Side-chain swaps in a minibinder against a DUF5615 family PIN-like protein

An arginine on a target helix, met by a cluster of acidic binder side chains, was the most distinctive residue of the site. The target was a DUF5615 family PIN-like protein from a Candidatus Pacearchaeota archaeon, and the binder was an 87-residue minibinder. All complexes were modeled, and the binding outcomes were predicted from them, not measured.

Target sequence: MLPSNIPKLLCDANIPYKLSNLLKKQGFDIIEPPSFAKDSEVAELSNSENRVILTFDRHFGNINLFPPEKYSGIVFIRIMPPLINSVFLSLTNLFNSVKSSEFKGKLFILSLAGFRVFPKSGR

Starting binder sequence: MNEYKEELFKIFIENLGEEGVEKLIEAAKEFLSKNPDIEVVEDFFDDLYFLAGKTKDLDDEEYDKVVLLIYEVKVKFIEKYEKKKEQ

Predicted starting complex, target first:
């Protein structure tokens, strides 16, 4: 079930076609970067369009390389093997749990068990 | 992505039975014999997941089978790699 306040998404190049297509069929507003786009170009596109980045690239999970405060939201998917249904269910749990307005400036690390947020809540 | 990994993946996909698995295991053994850093080992398998995700001719069952097989090989060789490092 899709939340009523769904963020706009940018699927990094590493997202499987089956996942991005499933998300589109479910009504997500989602775009994909040009082939061979650099991480910096993906980040710029995310910010210019206010899109939350979905990525399997562990470098986006490195807060020293990609400080979350400089981005419109990052979801680093740490689910291996990347079975489409497992990833999709974990993503829908995330989007049911977090309002679209709460992704900006944060990194979400998504696993089968749930997700972790950086910076931590309690501000 | 280098041409070697793309050709290996093509052979693996075309032979999802025993031959493809044997080729993947053989490549993993040769790769690990060079004693690479763990990050380089992770990149090798991540490239295979990437290729699986970009292969349009796989149906859902084939995709699941492919990524499960890659994962099983990766787990087997990561465990061996970690034991070698501890020695």
């Amino acid at each position: 079930m899709l939340p009523s306040n769904i963020p706009k998404l940018l699927c990094d190049a590493n997202i499987p076609y089956k996942l991005s297509n499933l998300l589109k069929k479910q009504g997500f507003d989602i775009i994909e970067p040009p082939s061979f786009a650099k991480d910096s170009e993906v980040a710029e596109l995310s910010n210019s369009e206010n899109r939350v980045i979905l990525t399997f690239d562990r470098h986006f999970g490195n807060i020293n390389l990609f400080p979350p405060e400089k981005y419109s939201g990052i979801v680093f998917i740490r689910i291996m093997p990347p079975l489409i249904n497992s990833v999709f269910l974990s993503l829908t749990n995330l989007f049911n749990s977090v309002k679209s307005s709460e992704f900006k400036g944060k990194l979400f690390i998504l696993s089968l068990a749930g997700f972790r947020v950086f910076p931590k809540s309690g501000r | 992505m280098n041409e070697y990994k793309e050709e290996l993946f093509k052979i693996f996909i075309e032979n999802l039975g025993e031959e493809g698995v044997e080729k993947l295991i053989e490549a993993a053994k040769e790769f690990l014999s060079k004693n690479p850093d763990i990050e380089v080992v992770e990149d090798f398998f991540d490239d295979l997941y990437f290729l699986a995700g970009k292969t349009k001719d796989l149906d859902d069952e084939e995709y699941d089978k492919v990524v499960l097989l890659i994962y099983e090989v990766k787990v087997k060789f990561i465990e061996k790699y970690e034991k070698k490092k501890e020695q």

Binder helix 3 faced that arginine, target Arg58. Together with the following loop and helix 4, it also covered target Ala13 to Lys18 and a nonpolar stretch from target Met80 to Ile84. Each mutant carried swaps in the binder and was made from, and compared with, the best design so far, called the reference.

Mutant 1 was Tyr49→Phe/Lys56→Arg/Leu68→Ile. Tyr49 had rested on target Met80 and Pro82, Lys56 on target Tyr17, and Leu68 on target Leu83. The combination was predicted to boost binding and became the reference. Each new residue kept the same partners, so the contacts did not explain the gain, although shedding a hydroxyl may have suited the nonpolar surface at position 49.

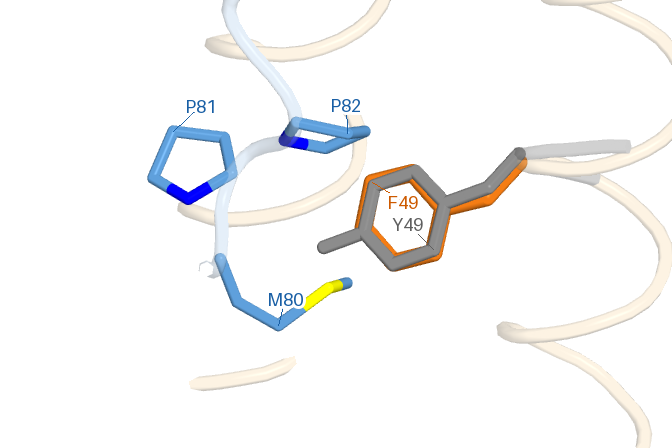
Tyr49→Phe is shown with the old side chain in gray, the new one in orange, and target Met80, Pro81 and Pro82 in blue. The close-ups each come from a single predicted structure, whose polar contacts are dashed; the discussion ignores those that don't recur across predictions.

Mutant 2, Val40→Glu/Leu58→Ile/Asp64→Glu, altered a valine with no lasting target contact, a loop leucine whose backbone hydrogen-bonded to target Lys18, and an aspartate lying against target Leu83. Computed binding stayed about level, and the reference was retained. Both interactions survived, probably because one relied on the backbone and the other tolerated a longer acid.

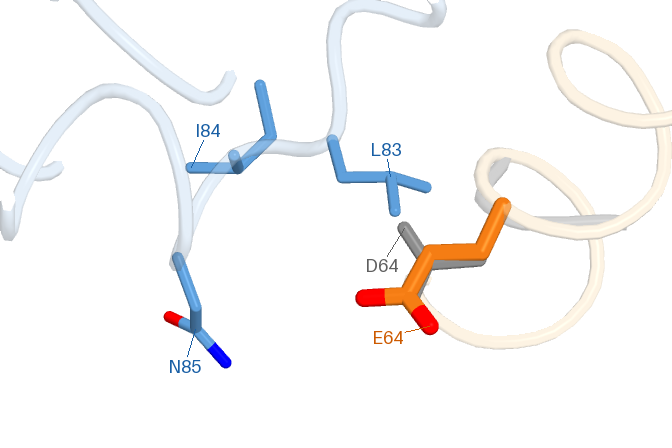
Asp64→Glu is shown beside target Leu83, Ile84 and Asn85.

Mutant 3 carried Lys54→Phe/Asp59→Tyr/Val67→Met. Lys54 had hydrogen-bonded to the backbone of target Ala13 and Ile15 while leaning on target Tyr17. Asp59 had grazed target Lys18, and Val67 had sat against target Pro81 and Pro82. Computed binding went down sharply, and no reliable complex emerged. Phenylalanine's inability to donate side-chain hydrogen bonds, or crowding by methionine, could have been responsible.

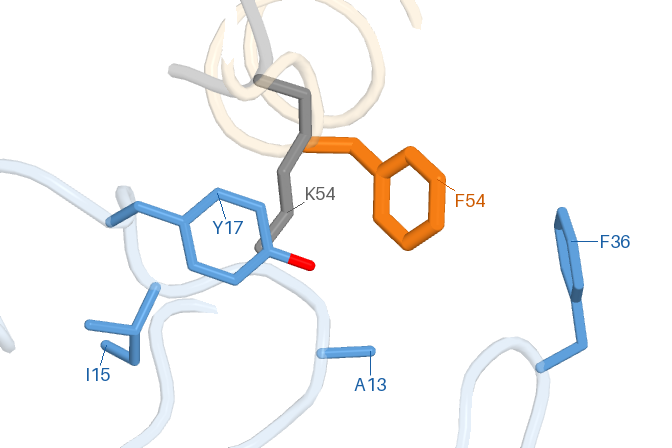
Lys54→Phe is shown with target Ala13, Ile15, Tyr17 and Phe36.

In mutant 4, Asp46→Pro/Asp60→Arg/Ile68→Met, the original aspartates had formed salt bridges with target Arg58 and Lys18, respectively, and Ile68 had touched target Leu83. The set was computed to be highly unfavorable, and the binder could not be placed with confidence. Proline may have distorted helix 3, and arginine may have repelled the target lysine.

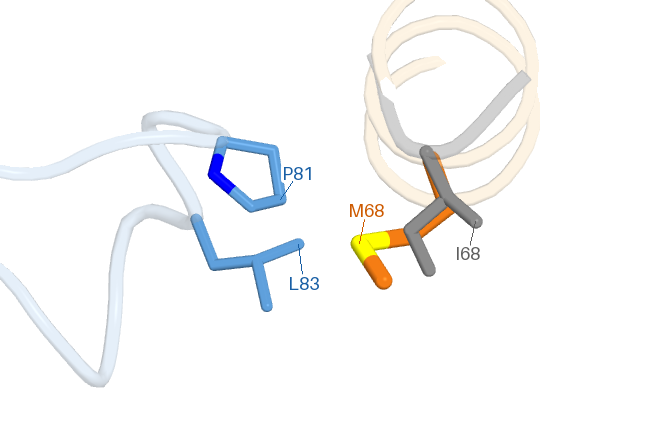
Ile68→Met is overlaid on the earlier design's pose near target Pro81 and Leu83.

Mutant 5 combined Gly53→Met/Val67→Arg/Tyr71→Ile. Gly53 had shared a backbone-to-backbone hydrogen bond with target Tyr17, while on helix 4 Val67 had met target Pro81 and Pro82, and Tyr71 target Met80 and Pro81. These swaps were predicted to diminish binding greatly. No dependable pose was obtained, but added bulk at the close backbone approach and a charge against the prolines were plausible causes.

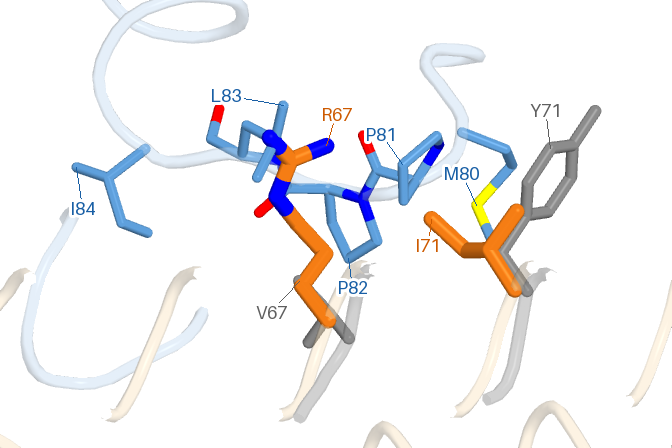
Val67→Arg/Tyr71→Ile is overlaid on the earlier design's pose along target Met80 to Ile84.

Mutant 6, Gly53→Val/Lys54→Tyr/Leu58→His, replaced the residues that had hydrogen-bonded to target Tyr17, to target Ala13 and Ile15, and to target Lys18, respectively. Computed binding fell steeply, leaving the binder's placement uncertain. A branched valine and a bulky tyrosine perhaps kept the end of helix 3 from settling against the target backbone.

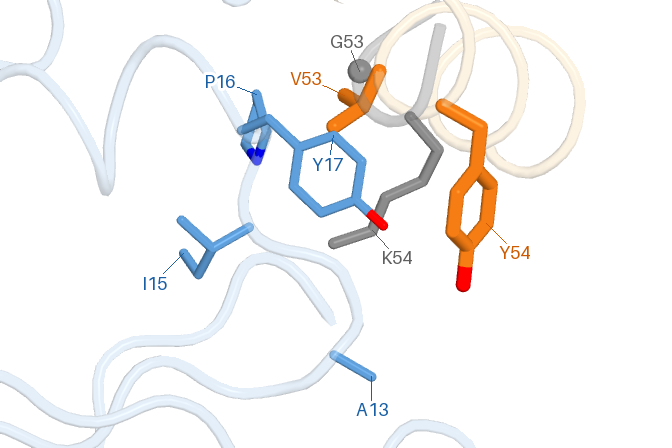
Gly53→Val/Lys54→Tyr is overlaid on the earlier design's pose with target Ala13, Ile15, Pro16 and Tyr17.

Mutant 7 was Lys54→Arg/Asp59→Glu/Tyr71→Thr. Lys54 had bonded to the backbone of target Ala13 and Ile15, Asp59 had brushed target Lys18, and Tyr71 had covered target Met80 and Pro81. The change was computed to be roughly neutral and was not kept. Arg54 hydrogen-bonded to target Ala13 and Tyr17, possibly offsetting the lost bond to target Ile15. Glu59 stayed peripheral, Thr71 held the tyrosine's partners, and binder Ile68 replaced Val67 against target Pro81.

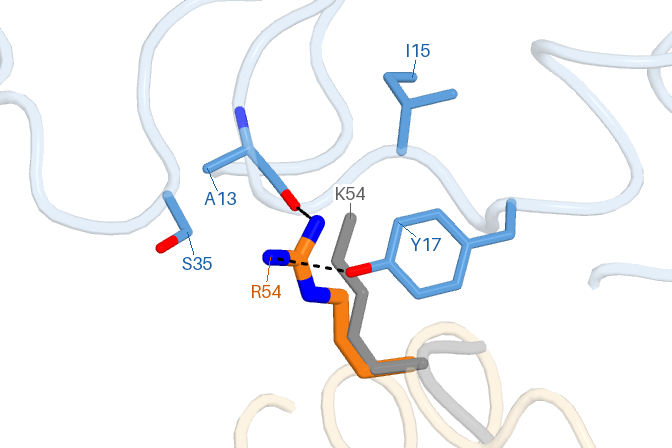
Lys54→Arg is shown among target Ala13, Ile15, Tyr17 and Ser35.

Mutant 8, Glu39→Gln/Lys54→Asn/Arg56→Ala, changed an acid paired with target Arg58, the lysine bonded to target Ala13 and Ile15, and an arginine lying on target Tyr17. It was predicted to diminish binding. Gln39 scarcely reached target Arg58, and Ala56 had no stable partner. Asn54 met target Pro16 and the backbone of target Tyr17, the backbone bond of binder Gly53 moved to target Lys18, and binder Asp64 gained a bond to target Ile84. This rearrangement apparently did not make up for the losses.

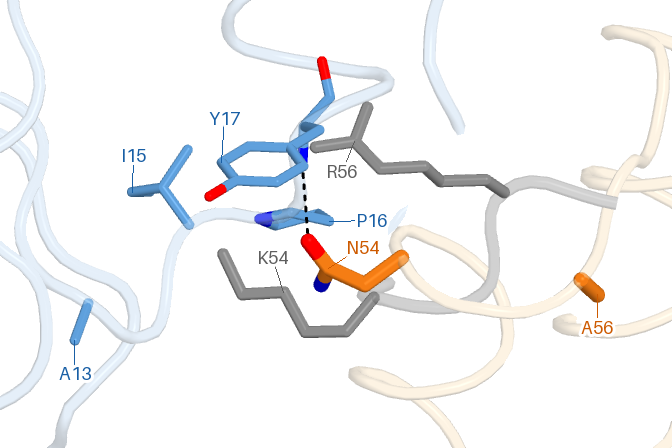
Lys54→Asn/Arg56→Ala is shown with target Ala13, Ile15, Pro16 and Tyr17.

Mutant 9 introduced Gly20→Asn/Asn35→Asp/Glu79→Lys in helix 2, a loop and helix 4, where none of the old residues had steadily touched the target. Computed binding went up, and this mutant became the reference, with the swaps of mutant 1 still in place. The new residues made no lasting target contact either, so the contacts offered no explanation. An effect on the binder's own fold or charge distribution was possible.

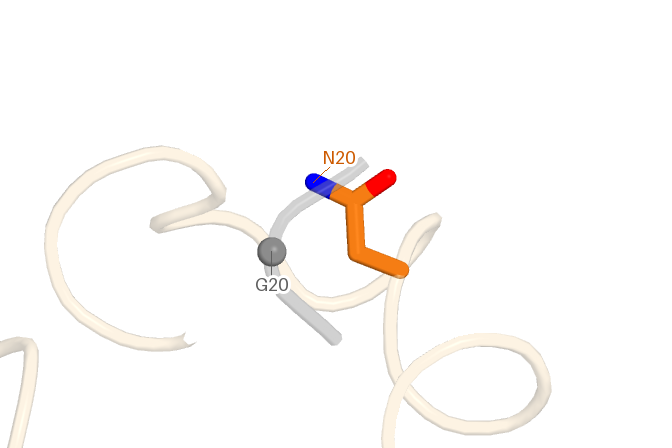
Gly20→Asn is shown with the old binder laid onto the new pose and no target residue near enough to draw.

In mutant 10, Arg56→Gln/Asp60→Asn/Tyr71→Gly, the arginine had lain on target Tyr17, the aspartate had paired with target Lys18, and the tyrosine had covered target Met80 and Pro81. The swaps were computed to be strongly unfavorable. Gln56 kept its partner, but Asn60 offered a hydrogen bond in place of the salt bridge, and Gly71 lost contact. The missing charge and the uncovered nonpolar surface were the likely costs.

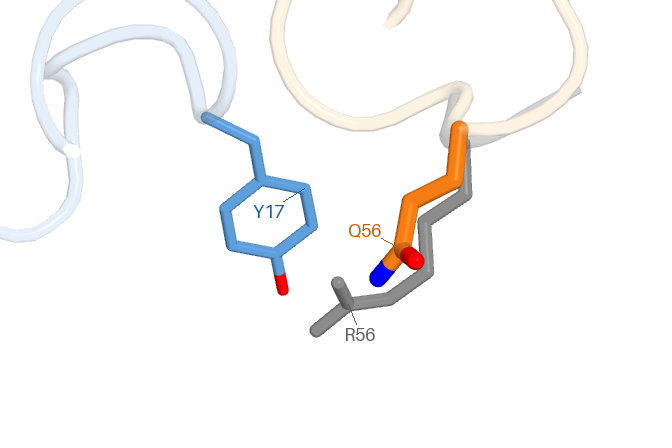
Arg56→Gln is shown next to target Tyr17.

Mutant 11 carried Asp43→Gln/Gly53→Leu/Arg56→Val. Asp43 had formed a salt bridge with target Arg58, and both Gly53 and Arg56 had engaged target Tyr17. Computed binding went far down. Gln43 only skimmed target Arg58, Val56 lost contact, and Leu53 leaned on target Pro16 without glycine's backbone bond. Binder Glu39 also lost its salt bridge and binder Lys54 its hydrogen bonds, suggesting that helix 3 had been displaced, perhaps by the leucine.

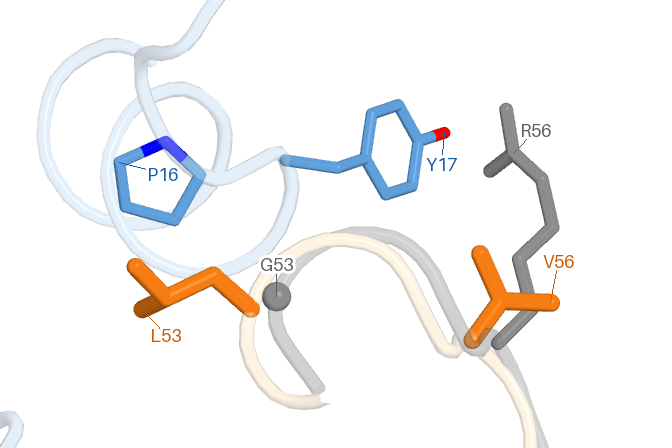
Gly53→Leu/Arg56→Val is shown beside target Pro16 and Tyr17.

Mutant 12, Glu30→Lys/Leu58→Ile/Asp64→Glu, involved a helix 2 glutamate without a steady target partner, the leucine whose backbone bonded to target Lys18, and the aspartate against target Leu83. Predicted binding was essentially unchanged, and the reference stood. As in mutant 2, Ile58 and Glu64 preserved the contacts, which suggested that both positions accepted close substitutes.

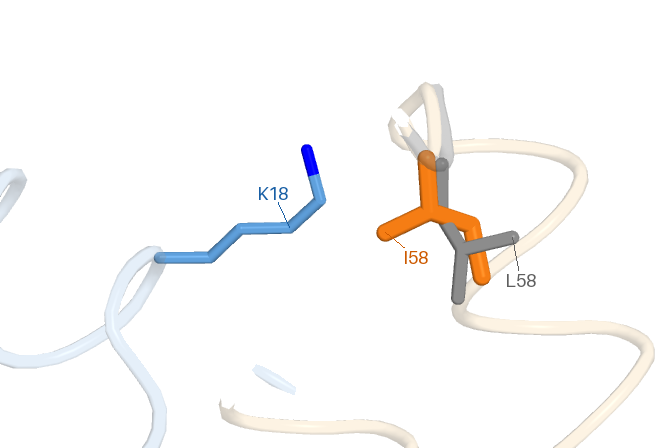
Leu58→Ile is shown near target Lys18.

Mutant 13 was Phe49→Tyr/Phe50→Tyr/Val67→Leu. Phe49 had contacted target Met80 and Pro82, Phe50 target Asn14, and Val67 target Pro81 and Pro82. The trio was predicted to diminish binding severely. Both tyrosines kept those partners, but Leu67 shifted to target Pro82 and Leu83. Binder Tyr63 lost its hydrogen bond to the backbone of target Pro82, and binder Ile68 left target Leu83, so the larger leucine may have unseated helix 4.

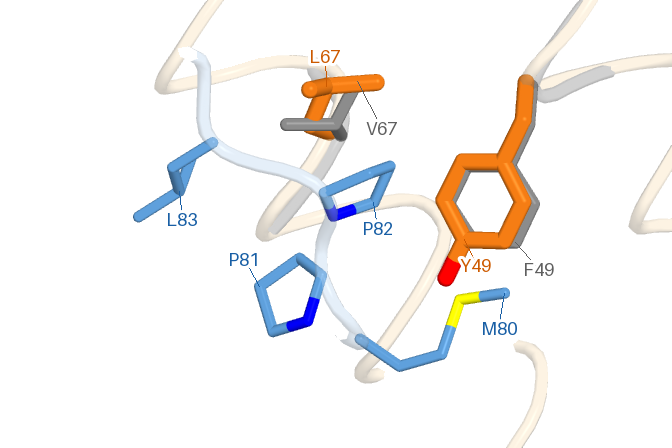
Phe49→Tyr/Val67→Leu is shown along target Met80 to Leu83.

Mutant 14, Glu39→Ser/Lys54→Met/Arg56→Glu, exchanged a salt-bridge partner of target Arg58, the hydrogen-bond donor to target Ala13 and Ile15, and the arginine on target Tyr17. It was computed to be unfavorable. Met54 and Glu56 still lay against target Tyr17, but the lysine's bonds were gone and Ser39 hardly reached target Arg58. Packing alone seemed unable to replace the polar interactions.

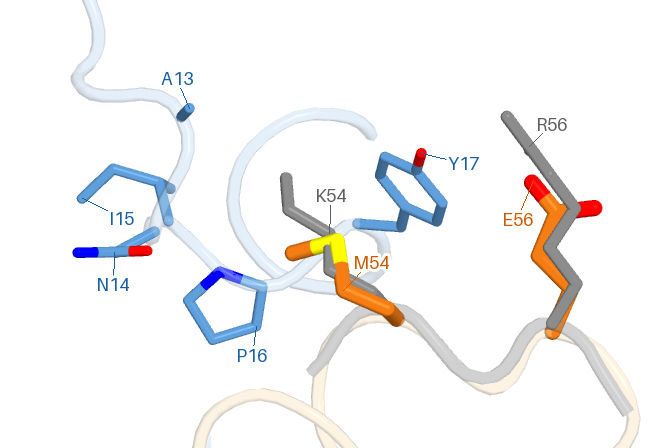
Lys54→Met/Arg56→Glu is shown along target Ala13 to Tyr17.

Mutant 15 combined Glu39→Asp/Asp64→Glu/Val67→Ala, at residues that had met target Arg58, target Leu83, and target Pro81 and Pro82, respectively. Computed binding went down. Asp39 and Ala67 made only glancing contact, although Glu64 stayed on target Leu83 and binder Tyr63 gained contact with target Pro16. Because Glu64 had been tolerated elsewhere, the shortened side chains were the likelier causes.

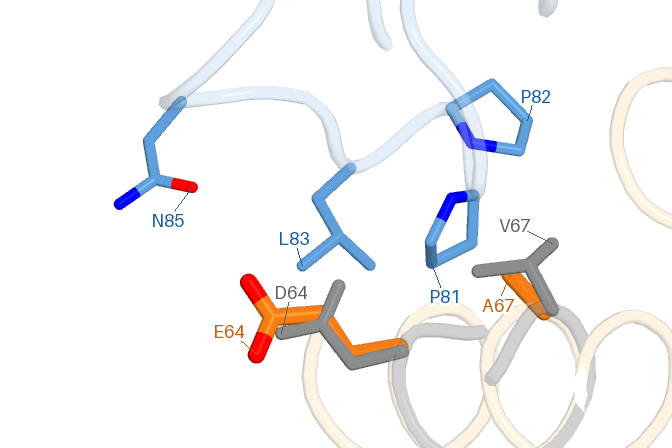
Asp64→Glu/Val67→Ala is shown with target Pro81, Pro82, Leu83 and Asn85.

In mutant 16, Asp46→Glu/Asp64→Phe/Val67→Ile, the old residues had paired with target Arg58, touched target Leu83, and rested on target Pro81 and Pro82, respectively. The swaps were predicted to diminish binding by a wide margin. Those contacts persisted and Ile67 also reached target Leu83, but binder Tyr63 lost its bond to target Pro82. The same loss in mutant 13 pointed to excess bulk at position 67, though the other swaps could have contributed.

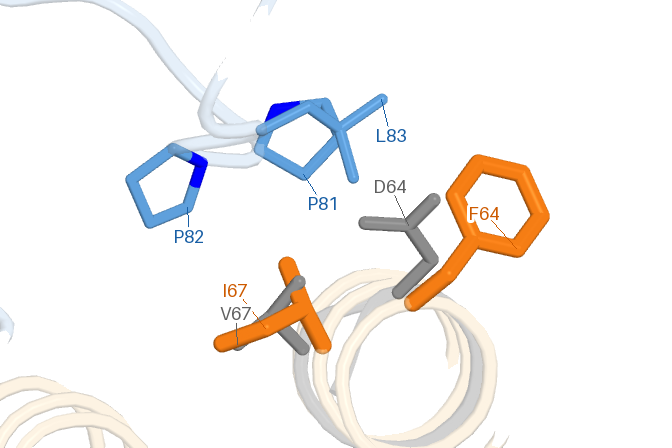
Asp64→Phe/Val67→Ile is shown with target Pro81, Pro82 and Leu83.

The best design overall was mutant 9, which carried Gly20→Asn/Asn35→Asp/Tyr49→Phe/Lys56→Arg/Leu68→Ile/Glu79→Lys. It was predicted to bind better than the starting design, and its interface was modeled with confidence.

Final binder sequence: MNEYKEELFKIFIENLGEENVEKLIEAAKEFLSKDPDIEVVEDFFDDLFFLAGKTRDLDDEEYDKVVILIYEVKVKFIKKYEKKKEQ

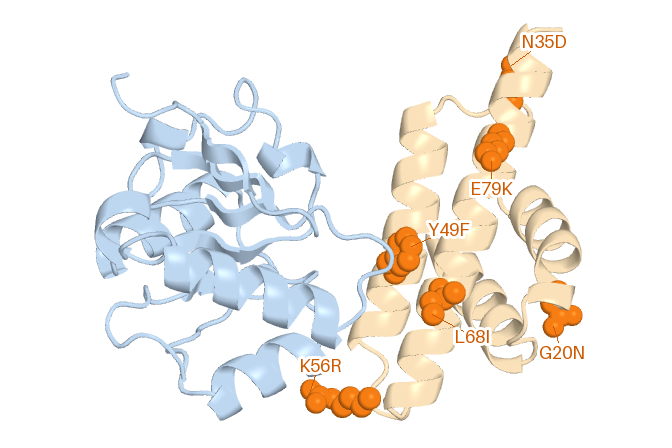
The whole final complex is shown with the target in pale blue, the binder in pale orange, and side chains that differ from the start as orange spheres.

Because swaps always came in groups, preferences at single positions remained inferences. The predictions favored acids facing the target's basic residues: binder Glu39, Asp43 and Asp46 around target Arg58, and binder Asp60 at target Lys18. Along target Ala13 to Tyr17, they favored binder Phe50, a glycine at 53 for close backbone approach, a long cationic hydrogen-bond donor at 54 (lysine or arginine), and a side chain at 56 long enough to lie on target Tyr17.

Against target Met80 to Ile84, the predictions favored a snug, largely nonpolar face of binder Phe49, Tyr63, Val67 and Ile68, with tyrosine or threonine at 71 and the hydrogen bond from Tyr63 intact. They disfavored designs that neutralized or reversed the salt-bridging acids, shortened Glu39, put proline in helix 3, added bulk at 53, placed an uncharged residue at 54, reduced 71 to glycine, or made Val67 either larger or smaller.